Our target is the plastocyanin-like domain of human ceruloplasmin: GERTYYIAAVEVEWDYSPQREWEKELHHLQEQNVSNAFLDKGEFYIGSKYKKVVYRQYTDSTFRVPVERKAEEEHLGILGPQLHADVGDKVKIIFKNMATRPYSIHAHGVQTESSTVTPTLPGETLTYVWKIPERSGAGTEDSACIPWAYYSTVDQVKDLYSGLIGPLIVC

Our starting design is a 63-residue minibinder: MSQRARDLLQALNMFKLLDDYYQRKYQKYKKEGNKELAKIYKNHSKYVQKLIRSLERNLKEEQ

Predicted complex (target, then binder):
């Protein structure tokens, strides 16, 4: 089937200095074999200010009314909205960048028309289309769903630690 | 390694990084005696660990 989600990257208030933990984490990750997918050599300067940036879902293409997180969903914390798809679905993400740096939204386990994920510039809106391949469903487990991650590809590790991560549940 | 296994490992690693962050915050607030924030981060970690276990199980089936 087809599914459409209206997702924005939104800046939220800065809390205590995760940037210093961030830089320490970045060097640690380089030693742990996550570097090939996550690192950009320009990430080490200290003078930049960082804000937390999170994914938020909106009800429609106007991006005026957010989908509110229920009390029983507070355990999700920083995680963006839980997106759902079935194998064979076409998922359209209407993504608006309400933040001040370029970001994107992409997921592991999806198929896209292009091998590159175009960044969405501040103030811009782009549509990303994910096709859910058979290989992204559960293997031998009947009715089991798999929680894939969606994230920003622009500066993947920095974007992750800013808060840009959420679950894509494929059934 | 299959494409499915590579994708599973990448998703698993991202959730493990998030859980590591939550665990550090939990320990910080636990040491400070801030029970409310410690509980919040413990609950965040508990959910992400559920996602991690699901991905680990599926990755094991690939091997």

Every structure and outcome here is a computed prediction, and none has been measured.

We begin with Glu61→Lys in the binder's second helix, where the glutamate hydrogen-bonds to target Thr140 but lies near the like-charged Glu141. Predicted binding stays about level. Lysine forms a salt bridge with Glu141, while binder Asp7 loses its bridge to target Arg135, so gain and loss may cancel. We keep the starting design.

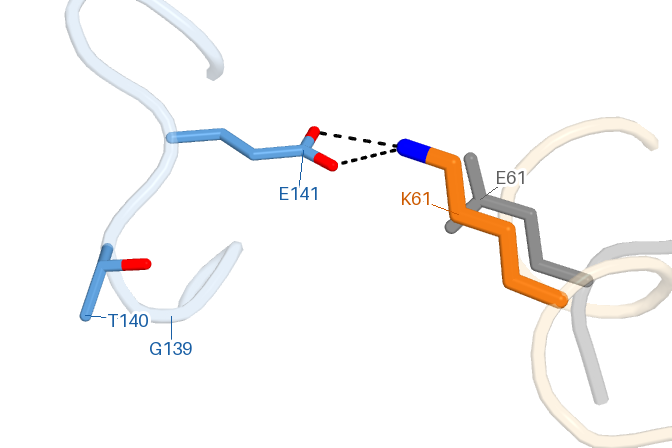
Glu61→Lys beside target Gly139, Thr140 and Glu141, with the old side chain gray, the new one orange and target residues blue. Dashes in these pictures mark polar contacts in a single prediction; only those that persist from model to model count as bonds in the text.

Next come Gln10→Thr, Ala11→Leu and Asn13→Leu in the first helix, with His44→Asp in the second. Gln10 and Ala11 rest against target His108, Asn13 has no lasting partner, and His44 meets target Gly77 and hydrogen-bonds to the backbone of His75. The result is a large predicted regression, and we drop these edits. The binder can no longer be placed reliably, so contacts cannot tell us which edit is responsible.

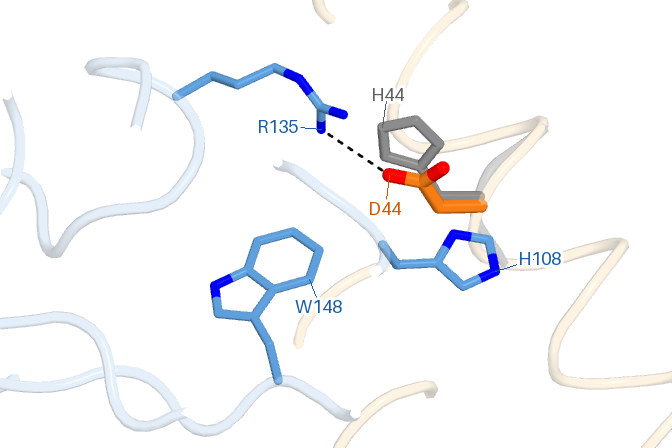
His44→Asp, with the old binder laid onto the new pose and target His108, Arg135 and Trp148 drawn.

Now take Met14→Ala and Leu17→Ile in the first helix. Met14 nestles among target His108, Tyr151, Leu160 and Ile165, and Leu17 also meets Leu160. If both go in, binding is expected to stay about the same. Alanine only grazes that patch, while isoleucine adds target Tyr161, perhaps in compensation. Neither is kept.

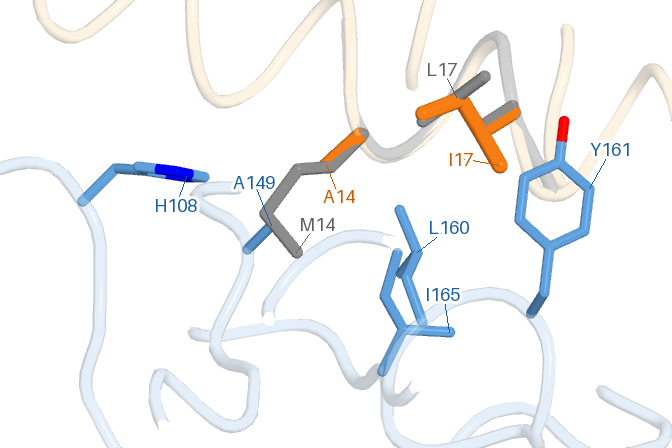
Met14→Ala and Leu17→Ile near target His108, Leu160, Tyr161 and Ile165, with the old binder laid onto the new pose.

The next step is Ala11→Ser, where the alanine sits against target His108. Predicted binding goes up, making this the best design so far. Serine hydrogen-bonds to His108 and the backbone of target Ala149, and touches Trp148. A small hydroxyl probably satisfies these polar groups without crowding them, outweighing the loss of binder Asp7's salt bridge.

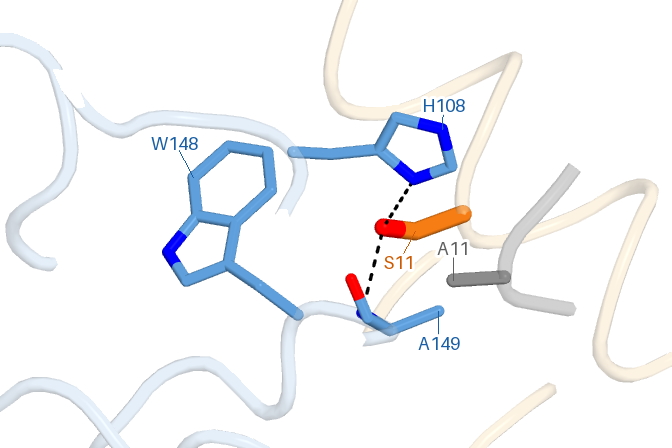
Ala11→Ser among target His108, Trp148 and Ala149.

Carrying Ser11 forward, we try Asn43→Gly in the second helix, where the asparagine just brushes target His75. The prediction shows no real change from the best design so far, so Asn43 stays. Glycine brushes His75 too, suggesting the side chain contributes little.

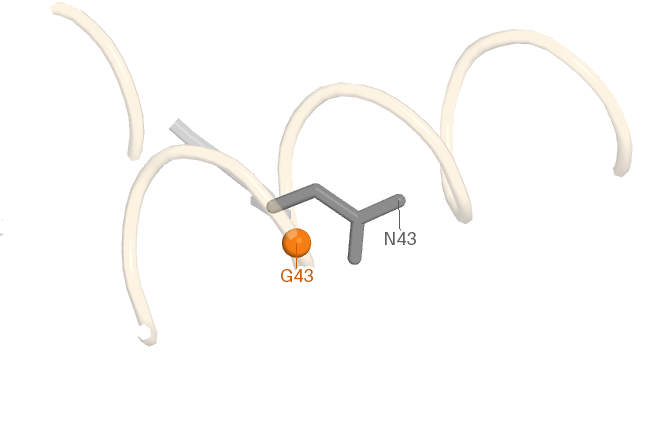
Asn43→Gly, with no target residue near enough to draw.

Consider Asp7→Ile, Leu17→Ile, Tyr21→Met and Glu32→Tyr along the first helix. Asp7 contacts target Gly109 and Trp148, Leu17 meets target Leu160, Tyr21 skims target Asp15, Tyr50 and Ile78, and Glu32 has no stable partner. With these introduced, binding is expected to remain much the same. Ile7 lies against target His108 and Trp148, Ile17 adds target Tyr161, Met21 settles on target Ile78, and Tyr32 hardly engages. The contacts don't explain why this brings no gain, and we keep none of the edits.

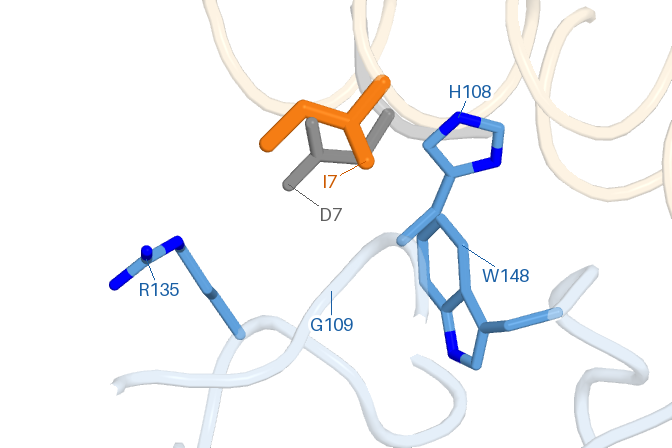
Asp7→Ile beside target His108, Gly109, Arg135 and Trp148.

We turn to Leu8→Trp and Met14→Tyr in the first helix, with Tyr41→His and Tyr47→His in the second. Leu8 touches target Trp148, Met14 occupies the patch around target Tyr151, and Tyr41 grazes target Trp14 and Asp15. Tyr47 covers target His75, Leu76 and Leu79 and hydrogen-bonds to Gln82. Predicted binding goes down sharply, and the set is discarded.

Trp8 and Tyr14 keep similar neighbors and His41 reaches target Leu76, but His47 makes only faint contact. The binder shifts, and its Arg4, Ser11 and His44 each lose a hydrogen bond involving backbone. Added bulk or the loss of Tyr47's grip could be the cause.

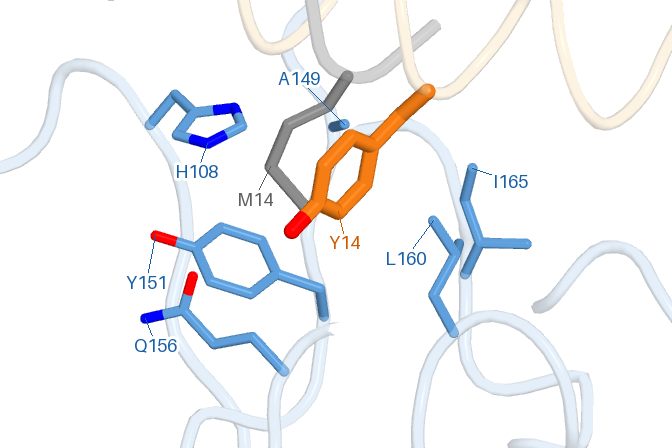
Met14→Tyr among target His108, Tyr151, Leu160 and Ile165.

Now we take Tyr41→His alone, replacing that light touch on target Trp14 and Asp15. It comes out about even with the best design so far in predicted binding and is not kept. Histidine still grazes Trp14, so this edit by itself is unlikely to explain the previous fall.

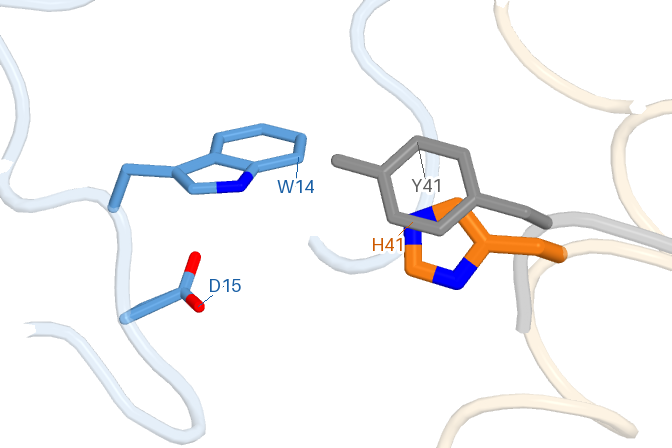
Tyr41→His beside target Trp14 and Asp15.

Back in the first helix, we combine Asp7→Glu, Gln10→Met, Leu17→Ile and Tyr21→Phe. Asp7 meets target Gly109 and Trp148, Gln10 meets target His108, Leu17 meets target Leu160, and Tyr21 makes only glancing contacts. If these go in, binding is predicted to improve slightly, and all are carried forward.

Glu7 forms a salt bridge with target Arg135 and hydrogen-bonds to the backbone of Gly109. Met10 and Ile17 keep the same partners, while Phe21 finds target Trp22. Glutamate's longer reach and the aromatic pairing are plausible reasons, though no single edit can take the credit.

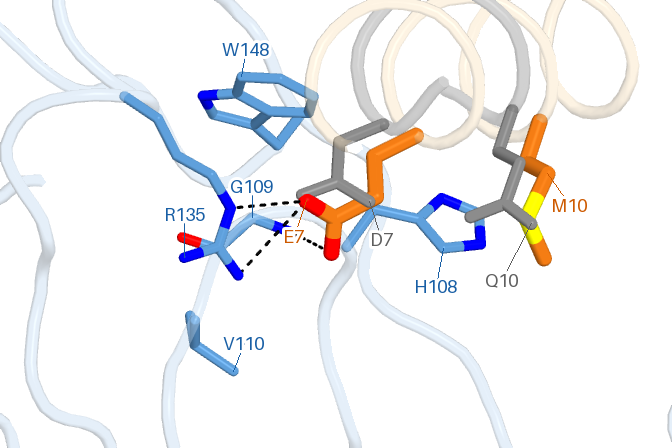
Asp7→Glu and Gln10→Met near target His108, Gly109, Arg135 and Trp148.

In the second helix, we pair Asn43→Gly with Asn58→Arg. Asn43 now has no regular partner, and Asn58 leans on target Ile146. Predicted binding stays put, so we keep neither. Gly43 remains free, and Arg58 adds target Ala138 and a salt bridge to Asp142, but the binder shifts, which may offset those gains.

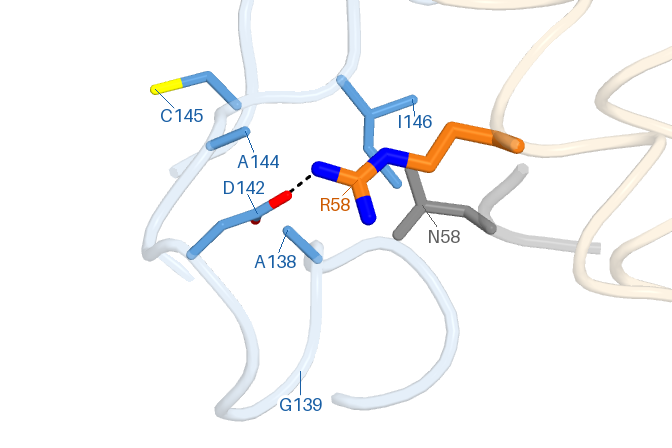
Asn58→Arg near target Ala138, Asp142 and Ile146.

Next are Leu18→Val and Leu51→Phe, one in each helix. Leu18 skims target Leu79 and Ile165, and Leu51 rests on target Pro147. This is a predicted improvement on the best design so far, and both edits stay. Valine sits more snugly against Leu79 and Ile165, while phenylalanine spans target Leu76, Pro147, Pro167 and Ile169. The pair probably fits this hydrophobic surface more closely, though we cannot separate their contributions.

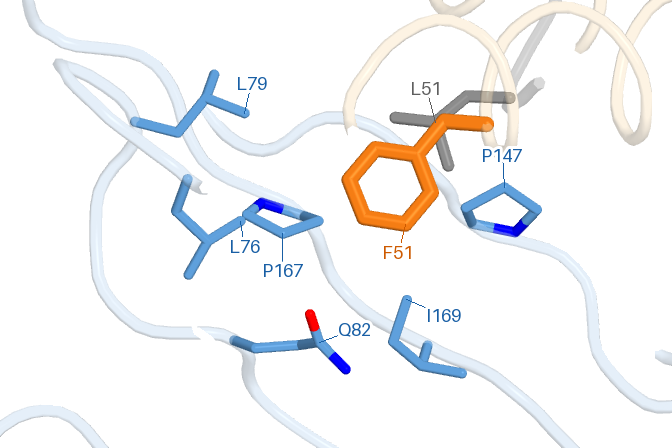
Leu51→Phe among target Leu76, Pro147, Pro167 and Ile169.

Glu32→Ala changes a first-helix residue with no lasting target contact. If we introduce it, modelled binding stays about the same. Alanine finds no partner either, as we would expect outside the interface, and Glu32 remains.

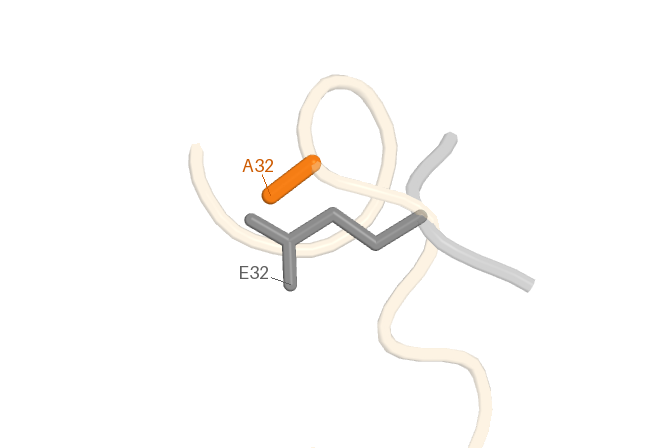
Glu32→Ala, with no target residue within drawing distance.

Now come His44→Trp and Asn58→Arg. His44 touches target His75 and Gly77, hydrogen-bonding to the former's backbone, while Asn58 meets target Ile146. Predicted binding holds roughly steady, and we pass over both. Tryptophan gives up that hydrogen bond but reaches target Trp14, and arginine hydrogen-bonds to the backbones of target Ala138 and Ala144. The binder shifts and its Phe51 leaves target Leu76, so this looks like an even trade.

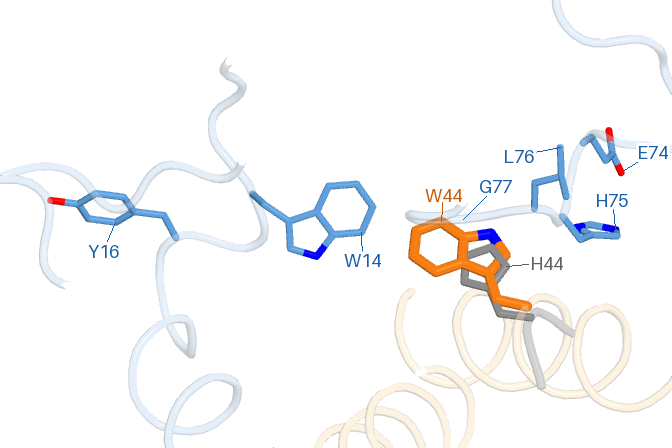
His44→Trp beside target Trp14, His75 and Gly77.

Take Met14→Phe with Arg24→Thr in the first helix. Met14 now touches target His108, Ala149, Tyr151, Gln156 and Ile165, while Arg24 has no steady partner. The computed result is essentially unchanged from the best design so far, which we retain. Phenylalanine keeps those neighbors and adds target Leu160, and threonine meets target Glu43. Position 14 apparently has room for a ring without needing one.

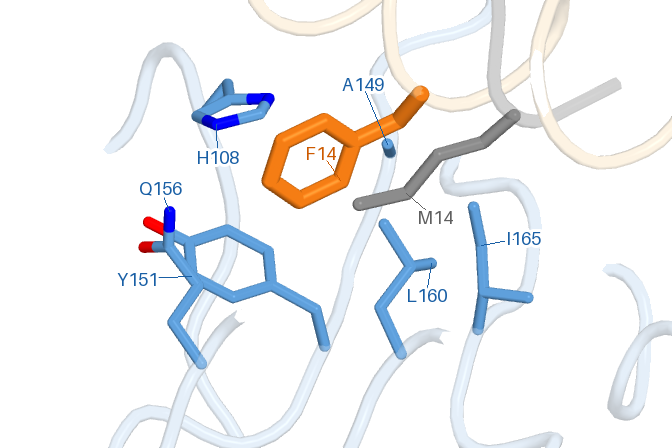
Met14→Phe among target His108, Tyr151, Gln156, Leu160 and Ile165.

Tyr29→Leu alters another first-helix residue without a stable target contact. With leucine there, binding is expected to be about the same, so Tyr29 stays. Leucine reaches target Tyr16, but binder Phe51 loses target Ile169, possibly cancelling the benefit.

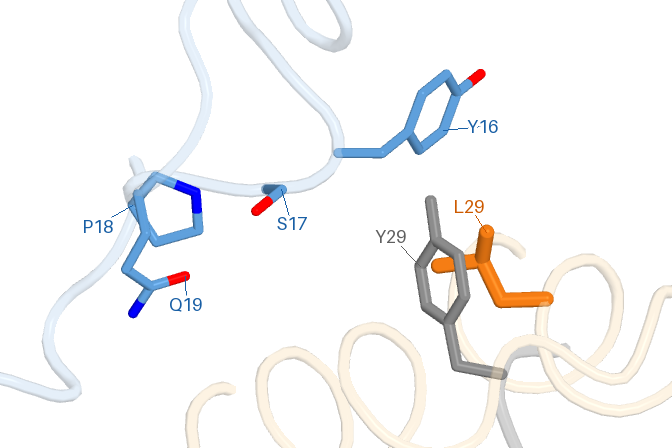
Tyr29→Leu near target Tyr16, Ser17, Pro18 and Gln19.

We also try Asn58→Arg alone, at the contact with target Ile146. Predicted binding hardly moves, and the edit is not kept. Arginine adds target Ala138 and a salt bridge to Glu141, but the binder shifts and its Glu7 loses the bridge to target Arg135. Every variant with Arg58 shifts, suggesting that its new contacts come at a cost elsewhere.

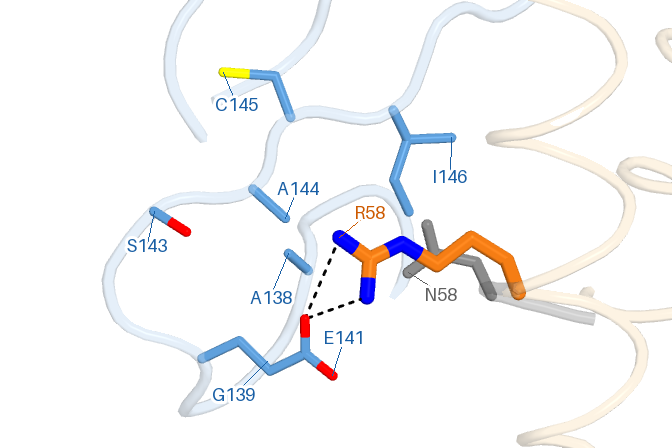
Asn58→Arg near target Ala138, Glu141 and Ile146.

The best design overall carries Asp7→Glu, Gln10→Met, Ala11→Ser, Leu17→Ile, Leu18→Val, Tyr21→Phe and Leu51→Phe. Its interface is modelled with confidence, and its predicted binding is far better than the start's: MSQRARELLMSLNMFKIVDDFYQRKYQKYKKEGNKELAKIYKNHSKYVQKFIRSLERNLKEEQ

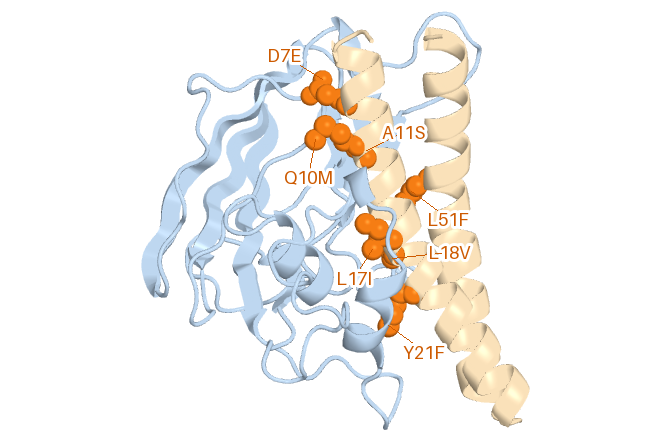
The whole final complex, with the target pale blue, the binder pale orange and side chains that differ from the start as orange spheres.

So what does this target want? The predictions favor a small hydrogen-bonding side chain at binder position 11, facing target His108 and Ala149; serine there is the only gain traced to a single edit. Around it they favor hydrophobic cover, with binder Leu8 and Phe15 on target Trp148, and binder Met14 and Ile17 around target Tyr151 and Leu160, although position 14 seems tolerant of size. Binder Val18 and Phe51 are favored as a pair, a compact side chain against target Leu79 and Ile165 and a broad ring against target Pro147 and Pro167.

More tentatively, they favor the combination that includes binder Glu7 reaching target Arg135 and binder Phe21 beside target Trp22. Every improved design also retains binder Arg4, Tyr22, His44 and Tyr47, which supply hydrogen bonds, mostly to the target's backbone.

The predictions disfavor the combinations that enlarge binder position 11 while making 44 acidic, or enlarge 8 and 14 while shrinking Tyr47, though the individual culprits remain unknown. And they give little reward for extra contacts at outlying binder positions 29, 58 and 61, where each gain comes with a loss elsewhere.